User: The target is Protein polybromo-1.

Target sequence: GSSSGAAGLSGLHRTYSQDCSFKNSMYHVGDYVYVEPAEANLQPHIVCIERLWEDSAGEKWLYGCWFYRPNETFHLATRKFLEKEVFKSDYYNKVPVSKILGKCVVMFVKEYFKLCPENFRDEDVFVCESRYSAKTKSFKKIKLWTMPISSVRFVPRDVPLPVVRVASVFANADGNS

Starting minibinder: SDEEQAKKILKKLVEKGIISEEGAEKLLSLAKKLNLKNVVQFMRRHKEEMQRPEFVQEFLEMLKKNVEELEKLQ

Predicted complex (target, then binder):
Amino acid sequence: GSSSGAAGLSGLHRTYSQDCSFKNSMYHVGDYVYVEPAEANLQPHIVCIERLWEDSAGEKWLYGCWFYRPNETFHLATRKFLEKEVFKSDYYNKVPVSKILGKCVVMFVKEYFKLCPENFRDEDVFVCESRYSAKTKSFKKIKLWTMPISSVRFVPRDVPLPVVRVASVFANADGNS
Amino acid sequence: SDEEQAKKILKKLVEKGIISEEGAEKLLSLAKKLNLKNVVQFMRRHKEEMQRPEFVQEFLEMLKKNVEELEKLQ
């Protein structure tokens, strides 16, 4: 068992769980969350929860995979994107649960056009077709979706969404032309 | 304004010696030929990486390629 007499070991013991509660919200492994950005006025980070634990000081943590938005990636301006597309990254980190700003959903492309998550606004639903490596600045289509199963219920859409591809955010003119 | 934000970011990089004044002027010129707001957002999102000269050079090269490709489509 853990030693109670070891100086400087506070916070090293982790009690892992498949879910946790914080401020009237329940979070589960496999859920997607918005996380506080590094600066005010930036869009929040999008993170898939892969682990949840409480340390010996009682602080609750998550660990998981960051999903990048198109404007966070190196890409040619001629690249076309799905509306609401985000990219599974190779960046993993831990974050205090207290920095969660809310829940969102990232759906694998094969499911996104046919299924709708219950109790989510359209603005909080994203689609992922590819992974992005920040090291090599390259994209690779995902063949097998290996993310943890989400706690979110999905139902068939009344009308399947059309597949729409849009120009890069770097190429879009915001009324300057 | 997005241009003021871009100039502020680039001025700091020049003062730190990360990019030359000429490089900063070129970067801004290229960004303005693209969607300046989203280029600024990229720089802000990657603030830590922008402190590395090699990252800034890769970014400058990406902007050059993007402008070139878009001009080919005209």

Reply: All the structures discussed here are computed rather than measured, as is every gain, loss or lack of change.

User: What happens when the binder takes F42E and E69K together?

Reply: The pair is predicted to be very damaging. Binder F42, in helix 3, rests against target E72, T73, F74 and F170, while E69 in helix 4 only grazes target T78. The variant has no reliable docked position. Replacing that ring with a charge is the likelier cause, though this step cannot separate the mutations. The starting design remains the current lead.

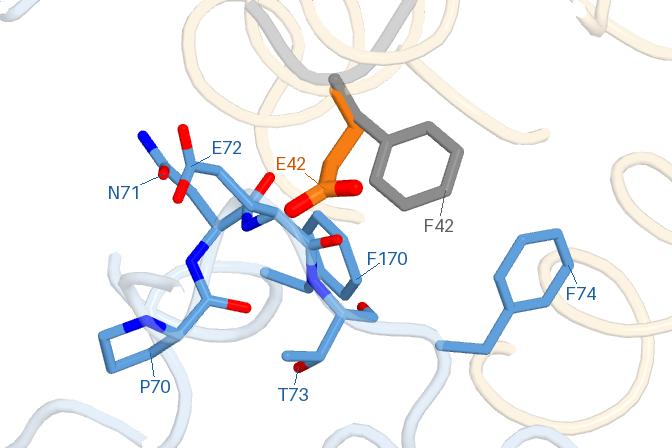
F42E is laid onto the earlier pose near target E72, T73, F74 and F170, with the old side chain gray, the new one orange and target residues blue. These views use one predicted model apiece and draw its polar contacts as dashes; some don't hold up in repeat predictions, and the text doesn't count them.

User: And F42Y alone?

Reply: Predicted affinity falls steeply. Tyrosine keeps the ring and adds only a hydroxyl, yet no trustworthy pose emerges. The site by target F74 and F170 may lack room or a bonding partner for that group. F42 stays.

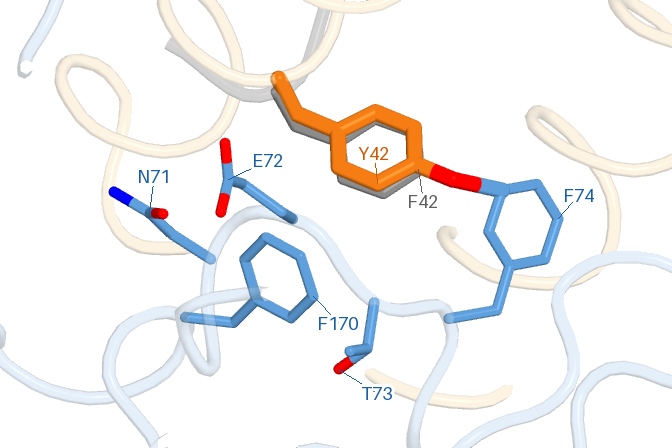
F42Y is shown with target E72, T73, F74 and F170.

User: What does K47I do?

Reply: It is predicted to strengthen binding greatly. Binder K47, in helix 3, forms a salt bridge with target E39, which isoleucine merely brushes, so the contacts do not explain the gain. The bridge may be worth little, since binder R44 also pairs with E39 in the starting design. K47I enters the current lead.

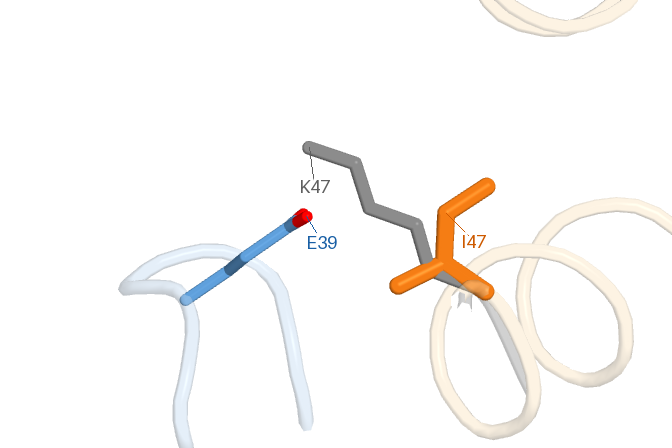
K47I is shown beside target E39.

User: How does L70F fare?

Reply: This mutation is predicted to be severely damaging. In the starting design, binder L70 in helix 4 lies against target A77 and A171, but phenylalanine finds no lasting contact. Binder R45 also loses its packing on target H45. The ring apparently fails to settle against the alanines in this setting, and the current lead keeps leucine.

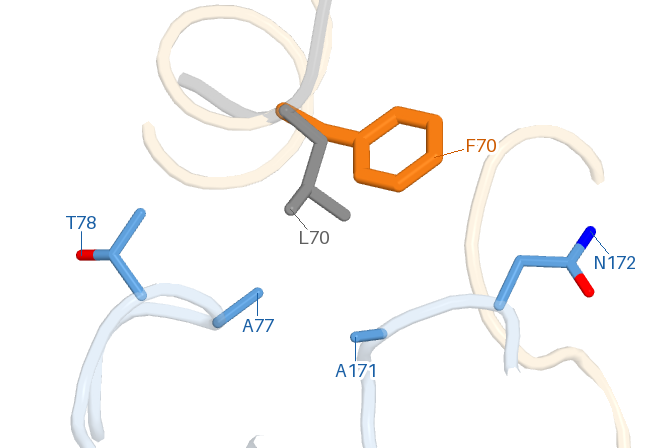
L70F is shown with target A77, T78, A171 and N172.

User: What about N66M?

Reply: Predicted affinity rises. Binder N66, in helix 4, hydrogen-bonds to the backbone of target H75 and A77. Methionine gives up those bonds and packs against H75, A77, S168 and F170. Elsewhere, binder L34 meets target F170 and binder Q41 bonds to the backbone of target Q43, although binder L70 leaves A77. A flexible, nonpolar chain that reaches F170 seems to outweigh the lost bonds. N66M joins the current lead.

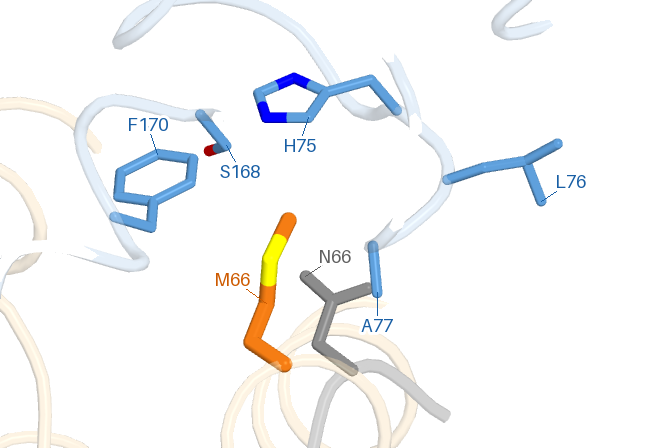
N66M is shown among target H75, L76, A77, S168 and F170.

User: And M66S at the same position?

Reply: That is predicted to weaken binding. Serine restores a hydrogen bond to the backbone of target A77 but loses methionine's contacts with H75, S168 and F170. The gains at binder L34 and Q41 also vanish, despite new packing by binder K65 and L70. Serine is probably too short to fill the space, so M66 is retained.

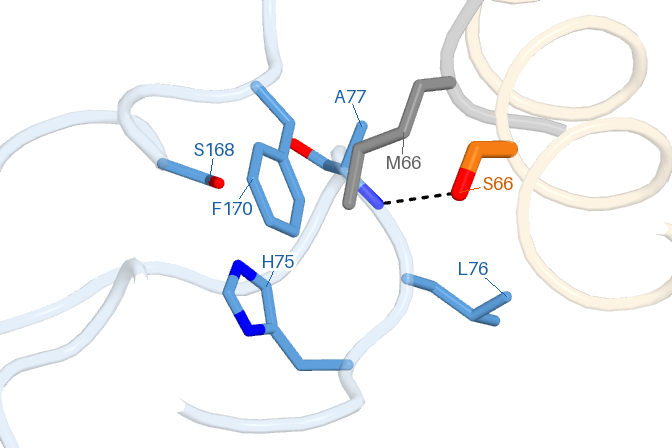
M66S is shown with target H75, A77, S168 and F170.

User: Does V39I change anything?

Reply: It is predicted to be tolerated, with no clear gain. Binder V39, in helix 3, only skims target F170 in the current lead, and isoleucine packs against it more fully. However, binder L34 loses F170 and binder M66 loses target S168. These changes may cancel, and valine stays.

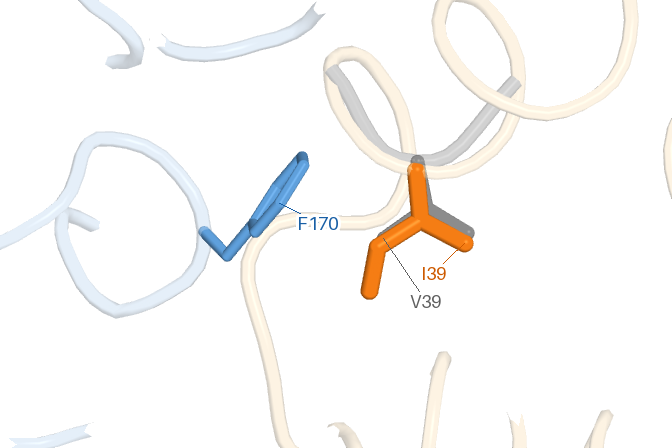
V39I is shown next to target F170.

User: What comes of combining R44K and L70Y?

Reply: Together they are predicted to be advantageous. In helix 3, binder R44 has a salt bridge to target E39 and packs on L42. Lysine loses both but still touches E39 and bonds to the backbone of target A40. At binder position 70, leucine has only a faint contact with target A171, whereas tyrosine packs on A77 and A171 and hydrogen-bonds to the A77 backbone.

That bond could explain why tyrosine settles where phenylalanine does not, but the surrounding binder also differs, and neither mutation can be credited alone. Both pass into the current lead.

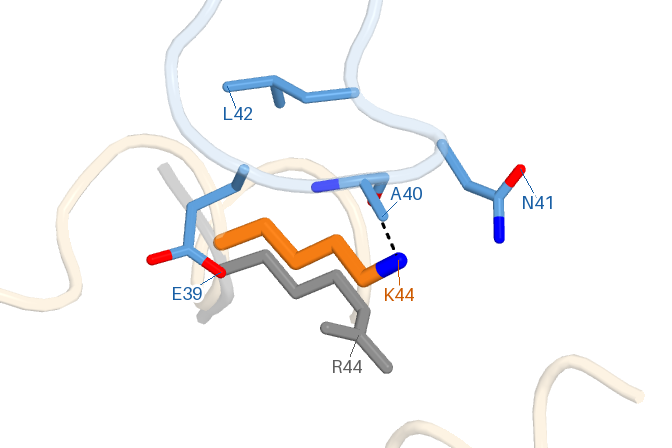
R44K is shown with target E39, A40, N41 and L42.

User: What is the effect of N35L?

Reply: Predicted affinity falls sharply. Binder N35 sits in a loop, packing on target F170 and sharing a backbone-to-backbone hydrogen bond with it. With leucine, the binder cannot be placed with confidence. Leucine could make the same backbone bond in principle, so asparagine may help the loop hold the shape that presents it. N35 is kept.

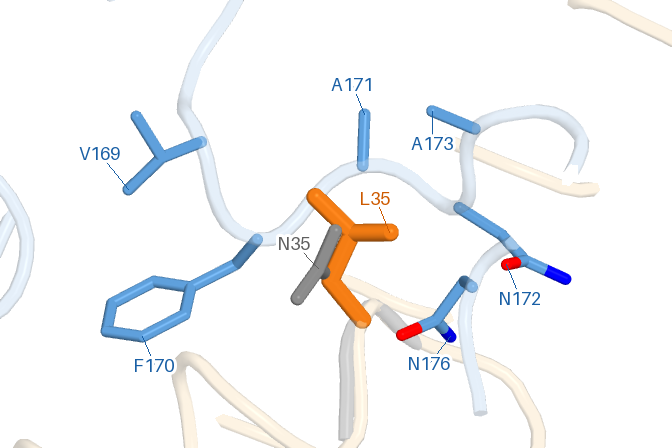
N35L is laid onto the earlier pose near target V169, F170, A171 and N172.

User: How about K33S?

Reply: Predicted affinity is essentially unchanged. Binder K33, in helix 2, hardly reaches target N172, and serine has no persistent target contact. Binder R45 picks up a hydrogen bond to target Y68 without evident benefit. Position 33 appears peripheral, and the current lead keeps lysine.

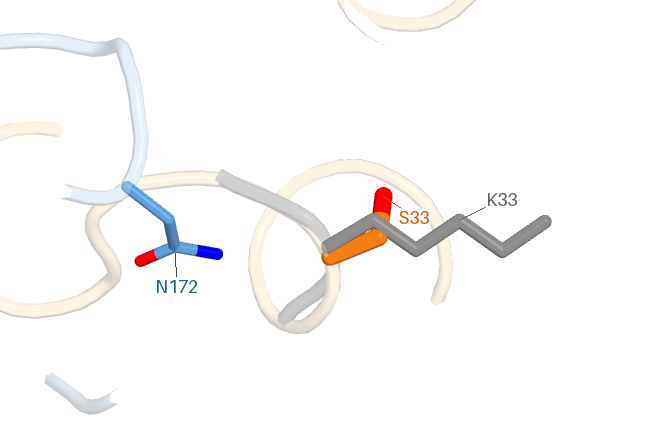
K33S is shown near target N172.

User: What does F59N do in helix 4?

Reply: It is predicted to weaken binding drastically. Both phenylalanine and asparagine at binder position 59 touch target F74, but with asparagine the binder shifts. Binder F55 and E58 lose their packing on F74, and binder M66 loses target H75. The large nonpolar ring probably supports the whole patch around F74, so F59 remains.

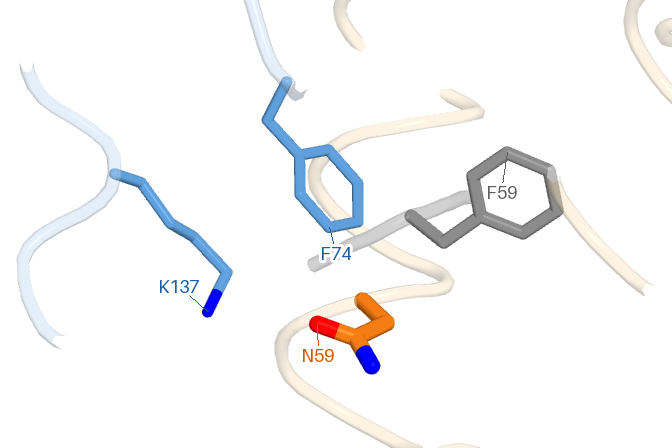
F59N is shown with target F74 and K137.

User: And N35D together with M66F?

Reply: The combination is predicted to be highly damaging. In the binder loop, aspartate preserves asparagine's backbone bond and packing with target F170. Phenylalanine at 66 keeps methionine's contacts and adds target L76 and S168. Yet binder N38 and Y70 lose their hydrogen bonds to the backbones of target V169 and A77, respectively, and binder I47 leaves target E39. Either the new charge or the rigid ring could disturb these contacts. Neither mutation is carried forward.

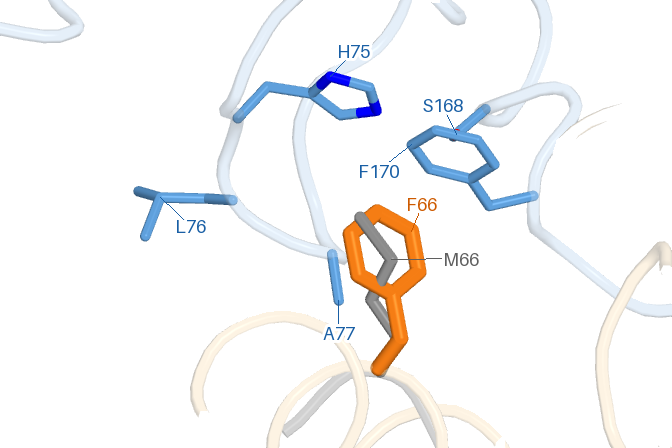
M66F is shown among target H75, L76, A77, S168 and F170.

User: What happens with F42N?

Reply: There is a large fall in predicted affinity. In the current lead, binder F42 lies along target N71 through F74 and against F170, and with asparagine no dependable pose is found. Like the results with tyrosine and glutamate, this suggests that the site needs a fully nonpolar side chain. Phenylalanine stays.

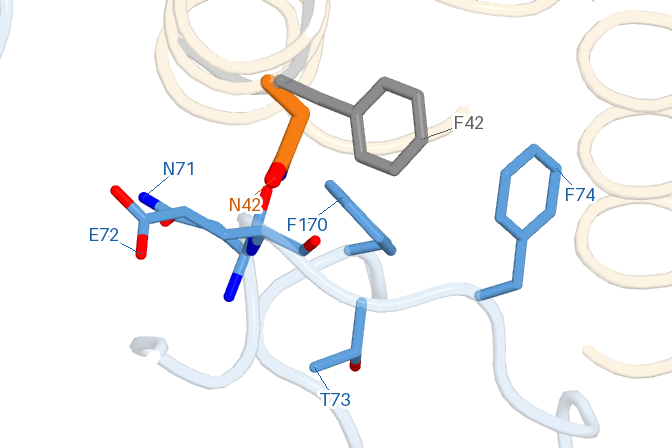
F42N is laid onto the earlier pose beside target N71, E72, T73, F74 and F170.

User: How does E58Y compare?

Reply: The swap is predicted to be tolerated, leaving binding about level. Binder E58, in helix 4, packs on target F74 and forms a salt bridge with target K137. Tyrosine packs against both, so ring contact may make up for the lost charge pair. The current lead retains E58.

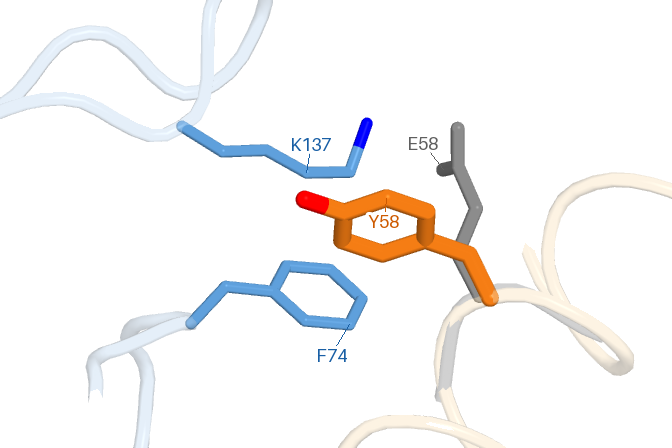
E58Y is shown with target F74 and K137.

User: What about M62I?

Reply: It is predicted to weaken binding. Binder M62, in helix 4, touches both target F74 and F170, while isoleucine reaches only F74. Binder E58 gains packing on target K137, but that apparently does not compensate. The shorter, branched chain seems unable to span the two rings, so M62 is kept.

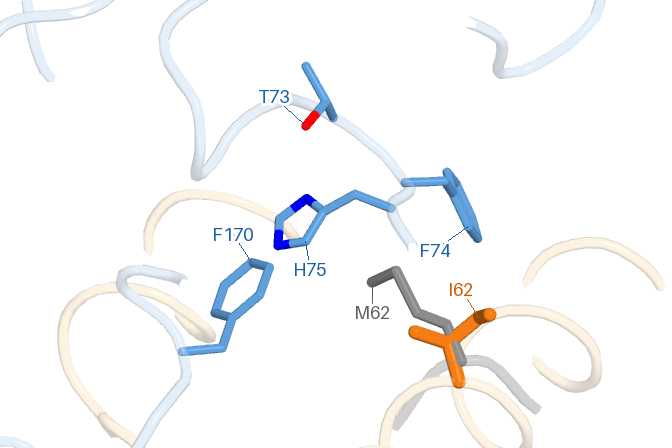
M62I is shown with target T73, F74, H75 and F170.

User: Which design comes out best overall?

Reply: It is the current lead, carrying R44K, K47I, N66M and L70Y. It is predicted to bind much more strongly than the starting design, and its interface is modelled with confidence.

Final sequence: SDEEQAKKILKKLVEKGIISEEGAEKLLSLAKKLNLKNVVQFMKRHIEEMQRPEFVQEFLEMLKKMVEEYEKLQ

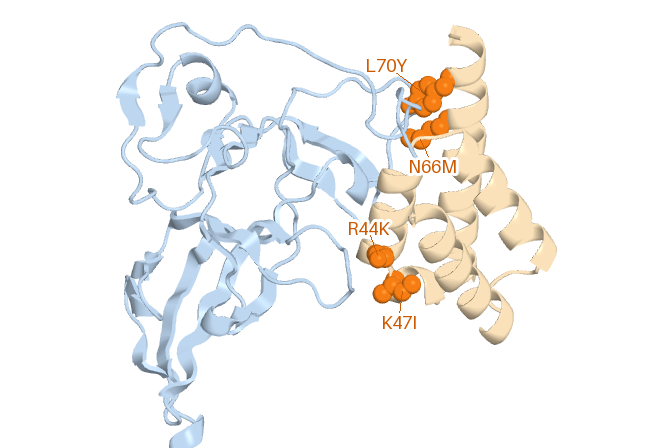
The final complex is shown with the target pale blue, the binder pale orange and the side chains that differ from the start as orange spheres.

User: What does this target want from a binder?

Reply: The predictions favor nonpolar packing around target F74 and F170. On the binder, that means phenylalanine at 42 and 59, and long, flexible methionines at 62 and 66 that reach F170. They also favor asparagine at binder position 35, whose backbone pairs with F170, within a design where binder N38 and Y70 bond to the target backbone at V169 and A77.

Near target E39, isoleucine at binder position 47 is preferred to lysine, for reasons the contacts leave unclear. K44 and Y70 are supported only as a pair. Binder positions 33, 39 and 58 accept the substitutions tried without a clear gain.

The predictions argue against polar groups at binder position 42, even a single hydroxyl, and against a small polar residue at 59 or shorter chains at 62 and 66. They also disfavor N35L, the pairing of N35D with M66F, and L70F in the setting where it is tried.